# Nanobody design against an epimerase

An aspartate on a helix of the target, an epimerase, sat at the centre of the site and faced an arginine of the starting nanobody. Nothing here was measured experimentally; all structures and binding effects were computational predictions.

Target: MQANPVSISLSSYGADFVRQRGQEQFLDLLAAAGVSRVELREELFASAPDAAALGRVIAALRLECLYSTPLELWTAQGVPDPLLVQKLEIARALGAVALKVSLGHFDEHCDVTALASLLPAQGPLLLVENDQTAQGGRIEPMLQFFQRVDPLGLRLGMTFDIGNWQWQGEPAPQAARQLGRWVRYVHCKAVQRRADGRLVAIPPQAADLQAWAALMAEFAPGVVRAVEYPLVGEDLLALTRAQVRHLSALGAAQELDHA

Starting nanobody: QVQLVESGGGLVQAGDSLRLSCAASGLTFDRYRMGWFRQAPGREREFVASISSFGITRYGTDSVKGRFAISRDNAKNTMYLQMNSLKPEDTAVYYCAAKSISRGPTEYEYWGQGTQVTVSS

The two are predicted to dock like this:
Amino acid sequence: MQANPVSISLSSYGADFVRQRGQEQFLDLLAAAGVSRVELREELFASAPDAAALGRVIAALRLECLYSTPLELWTAQGVPDPLLVQKLEIARALGAVALKVSLGHFDEHCDVTALASLLPAQGPLLLVENDQTAQGGRIEPMLQFFQRVDPLGLRLGMTFDIGNWQWQGEPAPQAARQLGRWVRYVHCKAVQRRADGRLVAIPPQAADLQAWAALMAEFAPGVVRAVEYPLVGEDLLALTRAQVRHLSALGAAQELDHA
Amino acid sequence: QVQLVESGGGLVQAGDSLRLSCAASGLTFDRYRMGWFRQAPGREREFVASISSFGITRYGTDSVKGRFAISRDNAKNTMYLQMNSLKPEDTAVYYCAAKSISRGPTEYEYWGQGTQVTVSS
């Protein structure tokens, strides 16, 4: 039975709604829907949570946790953001498997060994996402970053956001071919250009699912894929279950271990 | 029609135990987080405890932790509150409540009529 792990990024239920109700209030829904991972978003907390207590609830529901922060890894001054260690500690207190950040202002003057000194040998994996910005949403800076850090053997990988490439006009299939060996987490959304020229995230159609399955071939089998598109409806449990079913079927699954 | 019916209340002495039950009908029980609330005369309704469809519990104040234990039996569509070491300040009407996980985070939508617990000193 082929079933890849599916994550939900909680902004999918609507950022304002989630902020008002509390991210922790969605955990029962995710567990009932058969979700594998919850992506908690820093910007959706109305006030700082008790990270250890929240992490215990998530673990008791048998969900993996990922912590997402809007932090840019590389500042405009070419150094790692000084808050990185604090965000890693929050992720650790949550029991998160990973901390997700965006790339920020990476170029040839950045000292990747400074990053190495900040990353612990154990604890959450650091995942760097292509975002919608000019500095962090293009293939070449991301590729140069991963090529420079790869020899350091860091607990580091990529979040590949399928839809974000369109904001900078980058072709997602090319990005997958060039970056796929570092991808450890995939954000899924389709993108629509509106009449005013603005891009918005939308749920996938059948053609999008086919295209995403082709991208998954460039990533490790069993890579976790996340819903990051609007989930709107009267029955969120049924809606979420449908998304789990659709996304879990994409690409090759990791083979089961023998006893 | 959804119904939540509490039972097990009564008059007891300080230090005694009581077990409250909440029988639910007309809903798909395992799609609901169940909760206990209480209201003493002249006071606002207060959260006591809740339990998810997967058995994950939450408790209101430190004064109820360790003394009260919430549980549920999904096969019997019933939730329980075991109250030990009762104190006069536990005197209240205790309400059973349910909120759906299918509609996302909502307020508790269904409420029982309540059962009186009176703890005399």
């Amino acid at each position: 039975m082929q079933a890849n792990p599916v994550s939900i990024s909680l902004s999918s239920y609507g950022a304002d709604f989630v902020r008002q109700r509390g991210q922790e209030q969605f955990l029962d829904l995710l567990a009932a829907a058969g979700v594998s991972r919850v992506e908690l978003r820093e910007e959706l907390f109305a006030s700082a949570p008790d990270a250890a207590a929240l992490g215990r609830v998530i673990a008791a529901l048998r969900l993996e946790c990922l912590y997402s922060t809007p932090l840019e890894l590389w500042t405009a001054q070419g150094v790692p953001d000084p808050l990185l260690v604090q965000k890693l500690e929050i992720a650790r207190a949550l029991g998160a498997v990973a901390l997700k950040v965006s790339l920020g202002h990476f170029d040839e003057h950045c000292d990747v060994t400074a990053l190495a000194s900040l990353l612990p040998a154990q604890g959450p994996l650091l995942l760097v996402e292509n975002d919608q910005t000019a500095q962090g949403g293009r293939i070449e800076p991301m590729l140069q970053f991963f090529q420079r850090v790869d020899p350091l053997g860091l607990r580091l990988g990529m979040t590949f956001d399928i839809g974000n490439w369109q904001w900078q006009g980058e072709p997602a299939p090319q990005a997958a071919r060039q970056l796929g060996r570092w991808v450890r987490y995939v954000h899924c959304k389709a993108v629509q250009r509106r009449a005013d020229g603005r891009l918005v995230a939308i749920p996938p159609q059948a053609a999008d699912l086919q295209a995403w399955a082709a991208l998954m071939a460039e990533f490790a089998p069993g890579v976790v894929r996340a819903v990051e598109y609007p989930l709107v409806g009267e029955d969120l449990l049924a809606l979420t279950r449908a998304q789990v079913r659709h996304l879990s079927a994409l690409g090759a699954a990791q083979e089961l271990d023998h006893a | 029609q959804v119904q939540l019916v509490e039972s097990g209340g009564g008059l007891v002495q300080a230090g005694d135990s009581l077990r409250l039950s909440c029988a639910a009908s007309g809903l798909t029980f395992d799609r609901y987080r169940m909760g206990w609330f209480r209201q003493a005369p002249g006071r606002e309704r207060e959260f006591v405890a809740s339990i998810s469809s997967f058995g994950i519990t939450r408790y209101g104040t430190d004064s109820v932790k360790g003394r009260f234990a919430i549980s549920r039996d999904n096969a019997k569509n019933t939730m329980y509150l075991q109250m030990n070491s009762l104190k006069p300040e536990d005197t209240a009407v205790y309400y059973c409540a349910a909120k759906s996980i299918s509609r996302g985070p909502t307020e508790y939508e269904y409420w029982g009529q309540g059962t009186q617990v009176t703890v005399s000193s």

Residues are numbered sequentially along each chain, not by an antibody scheme. That aspartate, Asp28, paired with binder Arg33 in CDR1. CDR2 lay against the target's Ala31, Ala32, Ala60 and Leu61, while CDR3 reached from its Arg21 and Phe26 to Leu236 and Leu237. Every replacement was made in the working design, the best binder up to that point.

Trial 1. The Arg33→Asn variant's affinity was estimated to be lower than that of the starting design. The CDR1 salt bridge to target Asp28 became a hydrogen bond, and binder Phe54 took over from Ile101 in packing against that aspartate. A short, neutral amide was probably a poor substitute for a complementary charge.

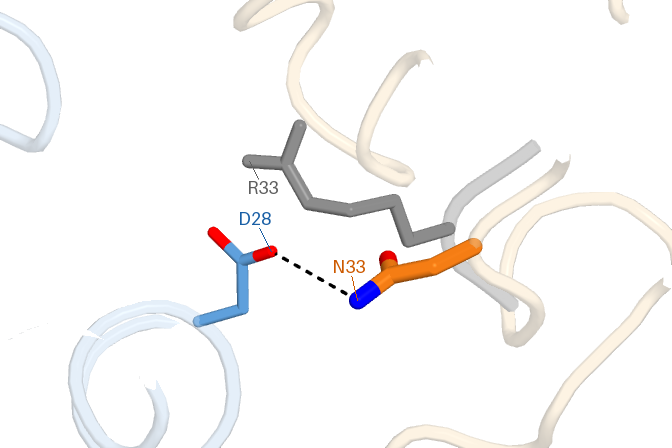
Arg33→Asn beside target Asp28, with the old side chain gray, the new one orange and target residues blue, as in all close-ups. Only one of the repeated predictions is pictured each time, with dashes for its possible hydrogen bonds; the text goes by what most predictions agree on, which may be fewer bonds.

Trial 2. With Phe54→Leu, the complex was predicted to form about as readily as before. In CDR2, phenylalanine had covered target Ala31, Ala32 and Leu61, whereas leucine reached only Ala31. Binder Arg31 gained a salt bridge to target Asp235, which may have offset the lost packing. Phe54 stayed.

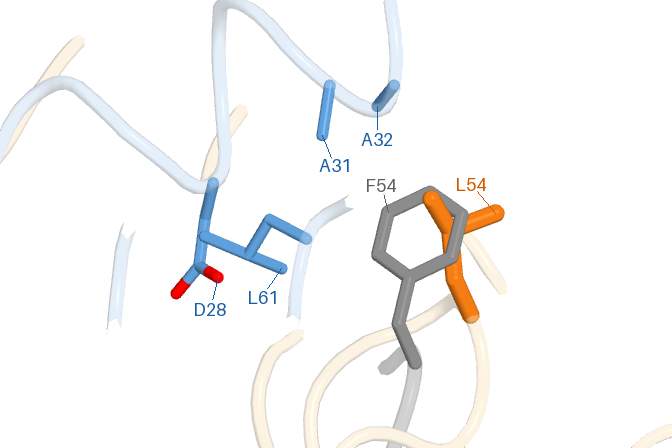
Phe54→Leu with target Asp28, Ala31, Ala32 and Leu61.

Trial 3. After Ile56→Val, the modelled binder held on about as tightly as the working design. Both side chains packed against target Ala60 and Leu61, so the extra carbon of isoleucine seemed to add little at this CDR2 position. Ile56 stayed.

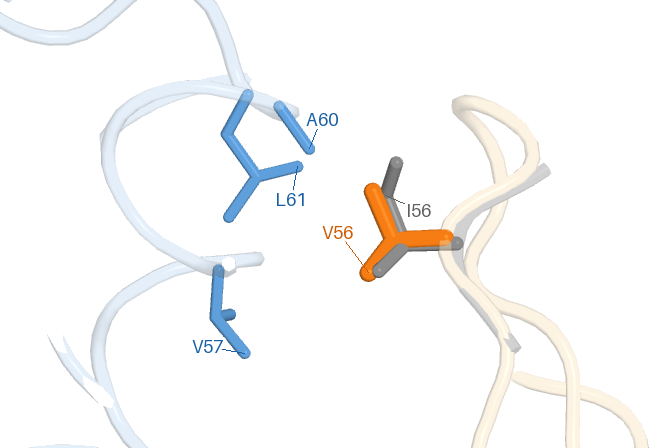
Ile56→Val with target Val57, Ala60 and Leu61.

Trial 4. With Arg103→Lys + Gly104→Leu + Thr106→Asp installed in CDR3, the nanobody was predicted to be a superior binder. Gly104 had only grazed the target, but leucine packed against its Phe26 and made a backbone hydrogen bond to its Arg21. Asp106 formed a salt bridge with the same arginine, where threonine had made no lasting contact. Lys103 remained peripheral, and a few contacts were lost, including the backbone bond from binder Ser102 to target Leu237. The gain could not be assigned to one replacement, and all three entered the working design.

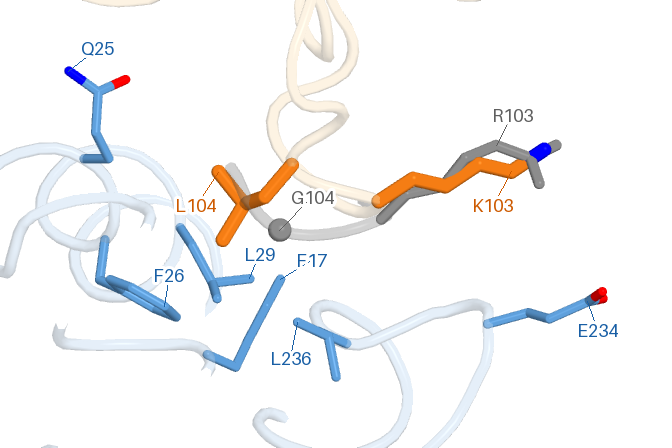
Gly104→Leu and Arg103→Lys with target Phe17, Phe26, Glu234 and Leu236.

Trial 5. The Leu104→Asn variant was computed to bind far less tightly than the working design. Asparagine kept neither the packing on target Phe26 nor the bond to Arg21, and the nanobody adopted a different pose. A polar amide was presumably ill suited to this largely nonpolar patch.

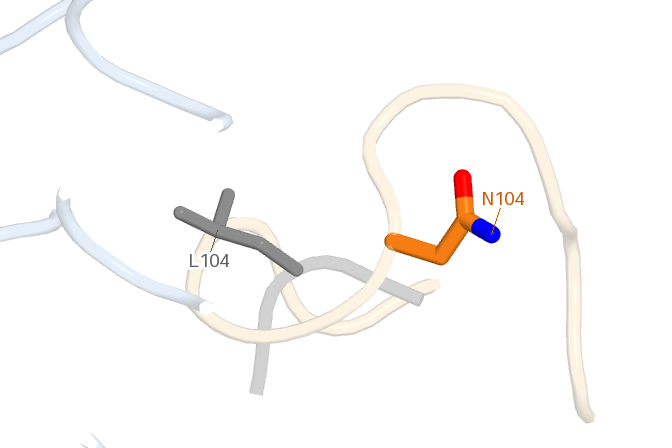
Leu104→Asn, with the old binder laid onto the new pose and no target residue close enough to be drawn.

Trial 6. After Ser52→His, the binder showed a loss in predicted affinity. The CDR2 serine had only brushed target Asp28, while histidine packed against and hydrogen-bonded to both Gln25 and Asp28. Binder Leu104 and Pro105 gained packing too, but Leu104 lost its bond to target Arg21. The larger ring may have nudged the interface out of its preferred fit.

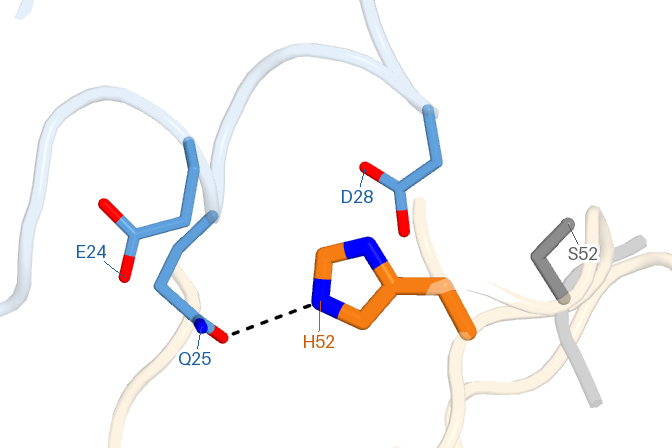
Ser52→His with target Glu24, Gln25 and Asp28.

Trial 7. The Ser53→Phe + Phe54→Thr + Ser102→Lys variant's affinity was estimated to be far below that of the working design. No reliable pose emerged, so its contacts could not be read. Previously, Ser53 had lain near target Asp28, Phe54 had covered Asp28, Ala31, Ala32 and Leu61, and Ser102 had bonded backbone to backbone with Leu236. Lost packing or crowding could each have been responsible.

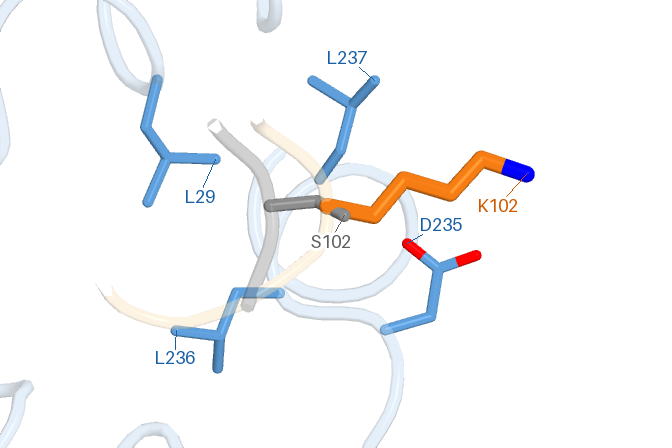
Ser102→Lys with target Leu29, Asp235, Leu236 and Leu237.

Trial 8. With Ser52→Asn + Ser102→Lys + Leu104→Phe, the complex was predicted to form much less readily. The binder again could not be placed with confidence. All three side chains grew, two of them where CDR3 had fitted against target Phe26, Leu236 and Leu237. Lys102 was shared with trial 7, which made it a suspect, but it was never tested alone.

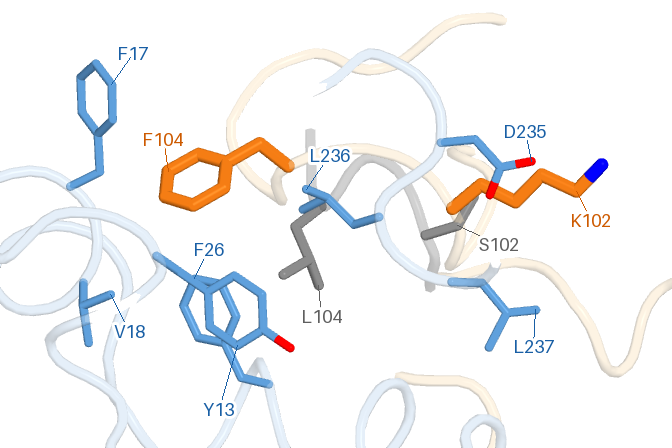
Leu104→Phe and Ser102→Lys with target Tyr13, Phe17, Phe26, Leu236 and Leu237.

Trial 9. After Pro105→Leu, the modelled binder held on more loosely than the working design. Either residue made only marginal contact with target Arg21, and binder Ile56 and Leu104 even gained packing. The contacts did not explain the loss, though proline's rigid ring may have helped shape CDR3.

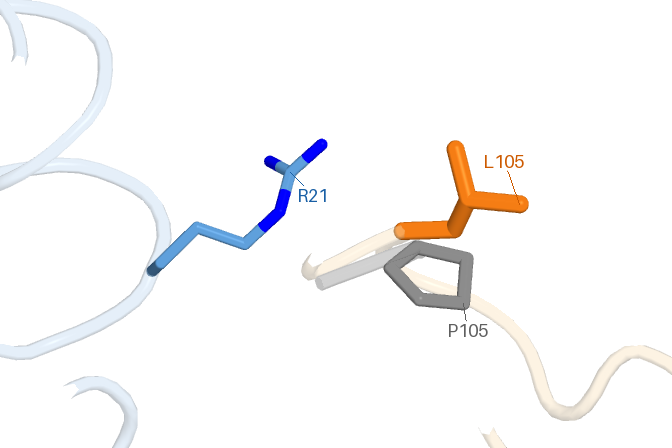
Pro105→Leu beside target Arg21.

Trial 10. With Ser52→Phe installed, the nanobody was predicted to be an inferior binder. The ring packed against target Gln25 and Asp28, which serine had scarcely reached. Despite some gains elsewhere, binder Phe54 lost target Ala32 and Leu104 again lost its bond to Arg21. Together with histidine, this suggested that position 52 had little room for a ring, polar or not.

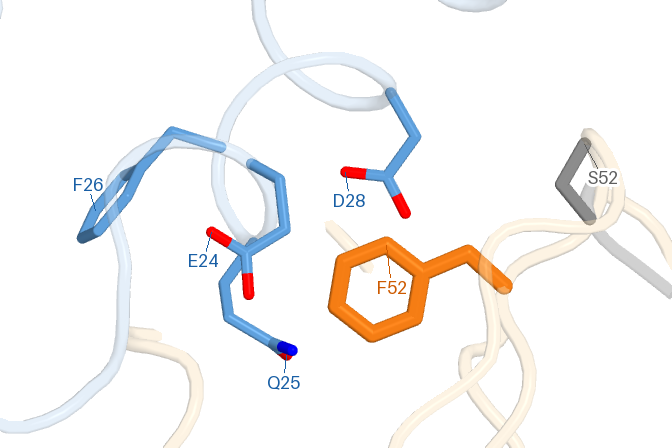
Ser52→Phe with target Glu24, Gln25, Phe26 and Asp28.

Trial 11. The Leu104→Met variant was computed to bind far less tightly than the working design. Methionine packed more widely than leucine, reaching target Tyr13, Phe17, Phe26 and Leu236, and the backbone bond to Arg21 passed to binder Pro105. These contacts did not account for so large a drop. Leucine's branched, less flexible shape may have mattered as well as its hydrophobicity.

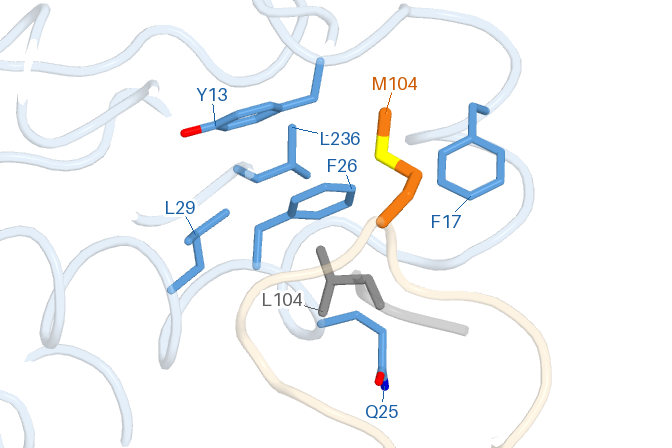
Leu104→Met with target Tyr13, Phe17, Phe26 and Leu236.

Trial 12. After Arg31→Gly + Arg33→Ser + Asp106→Asn, the binder showed a large loss in predicted affinity and had no dependable pose. The replacements removed the charges that had paired with target Asp28 and Arg21, along with the Arg31 side chain that had packed on target Leu237. Trial 1 suggested that losing Arg33 contributed, but the effects could not be separated.

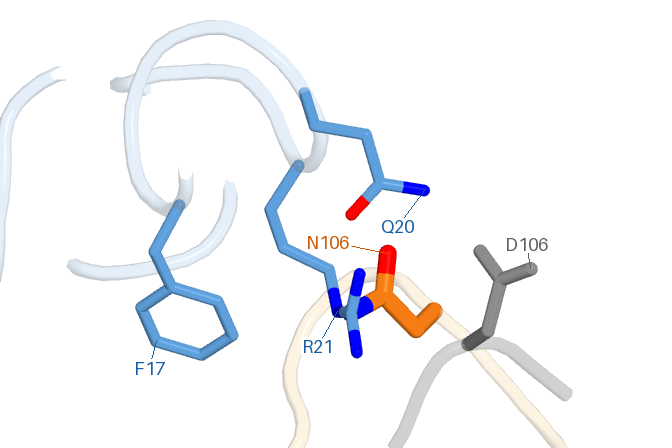
Asp106→Asn with target Phe17, Gln20 and Arg21, the variant laid onto the earlier design's pose.

Trial 13. The Lys99→Gly variant's affinity was estimated to be higher than that of the working design. This CDR3 lysine had only skimmed target Gln25, and glycine made no stable contact, but the pose shifted. Binder Ile56 now packed on target Glu24 and Ser102 on Asp235, while binder Arg58 approached the like-charged Arg21. Binder Arg31 left target Leu237, Phe54 left Ala32, and Leu104 lost its bond to Arg21. Removing a long side chain perhaps let the loops settle better. Gly99 was carried forward.

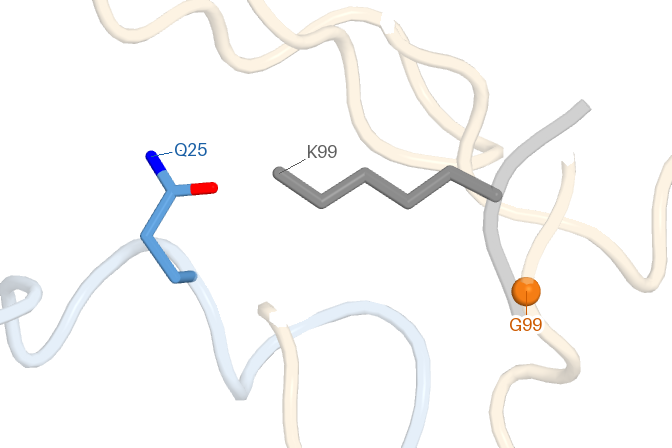
Lys99→Gly near target Gln25.

Trial 14. With Phe54→Leu + Glu107→Val, the complex was predicted to form more readily. In the shifted pose, Phe54 had lain on target Val57, Ala60 and Leu61, and leucine instead packed against Leu27, Asp28 and Leu61. Neither residue at CDR3 position 107 made a lasting contact. Leucine, neutral in trial 2, may have suited the new pose better, but an effect of Val107 could not be excluded. Both were kept.

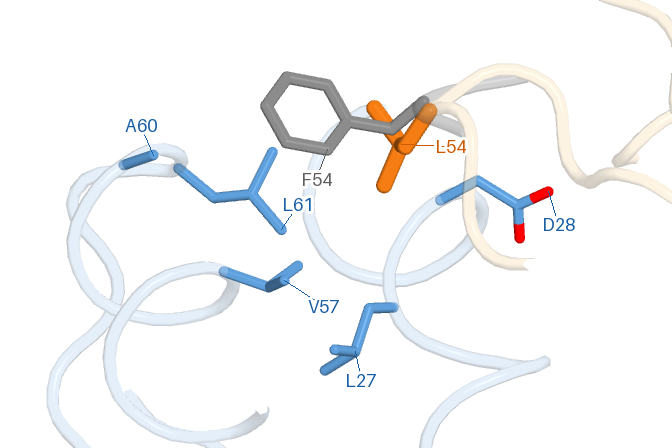
Phe54→Leu with target Leu27, Asp28, Val57, Ala60 and Leu61.

Trial 15. After Asp106→Gly, the modelled binder held on more tightly than the working design. It gave up the salt bridge and packing with target Arg21, and binder Pro105 left target Phe17, while binder Arg58 gained a hydrogen bond to the backbone of target Gln20. The salt bridge was therefore dispensable in this pose, and glycine may have eased the turn of the loop. Gly106 was carried forward.

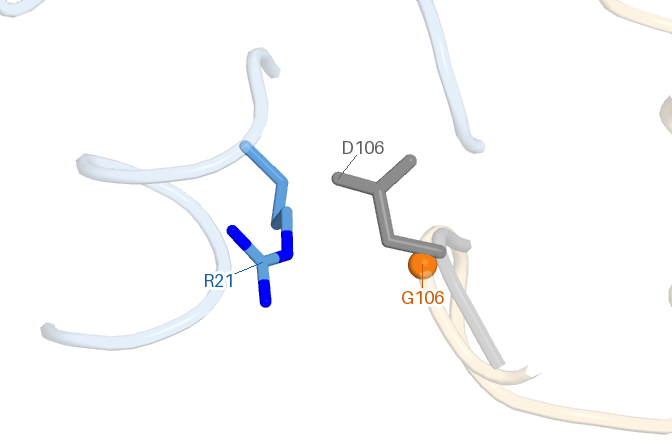
Asp106→Gly beside target Arg21.

Trial 16. With Arg33→Asn + Gly106→Tyr installed, the nanobody was predicted to be a far inferior binder, with no trustworthy pose. It lost the arginine that paired with target Asp28 and acquired a bulky ring where glycine had lightly touched target Arg21. Asn33 had been unfavorable alone in trial 1, while the tyrosine's share was unknown.

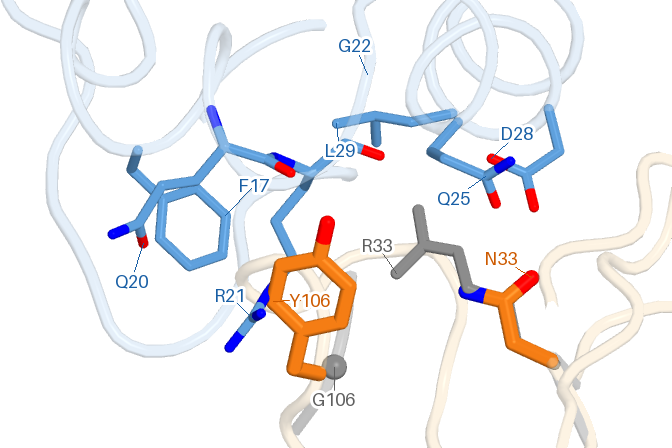
Arg33→Asn and Gly106→Tyr with target Gln20, Arg21, Gln25 and Asp28, the variant laid onto the earlier design's pose.

The best design overall came from trial 15. It differed from the start by Phe54→Leu + Lys99→Gly + Arg103→Lys + Gly104→Leu + Thr106→Gly + Glu107→Val, and was predicted to bind far better, with a confidently modelled interface.

Final nanobody: QVQLVESGGGLVQAGDSLRLSCAASGLTFDRYRMGWFRQAPGREREFVASISSLGITRYGTDSVKGRFAISRDNAKNTMYLQMNSLKPEDTAVYYCAAGSISKLPGVYEYWGQGTQVTVSS

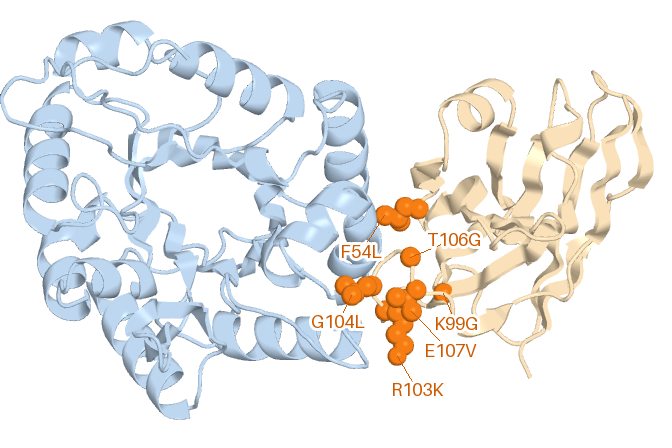
The final complex, with the target pale blue, the binder pale orange and side chains that differ from the start as orange spheres.

Against this target, the predictions favored an arginine at binder position 33 to pair with target Asp28, which binder Ser53 and Ile101 also contacted. They favored leucine at 104 on the patch formed by target Phe17, Phe26 and Leu236, with proline beside it at 105. Binder Ser102 and Lys103 engaged the target's Glu234 to Leu236 stretch through hydrogen bonds and a salt bridge, although neither was tested alone. Nonpolar side chains suited binder positions 54 and 56, and glycine was preferred to lysine at 99 and to aspartate at 106.

The predictions disfavored losing the charge at 33, placing rings at 52, and putting asparagine or methionine at 104 or leucine at 105. Lysine at 102 and tyrosine at 106 were suspect only as parts of unfavorable combinations. Added contacts were an unreliable guide, since several larger side chains touched more of the target yet lowered predicted affinity, while two replacements with glycine raised it.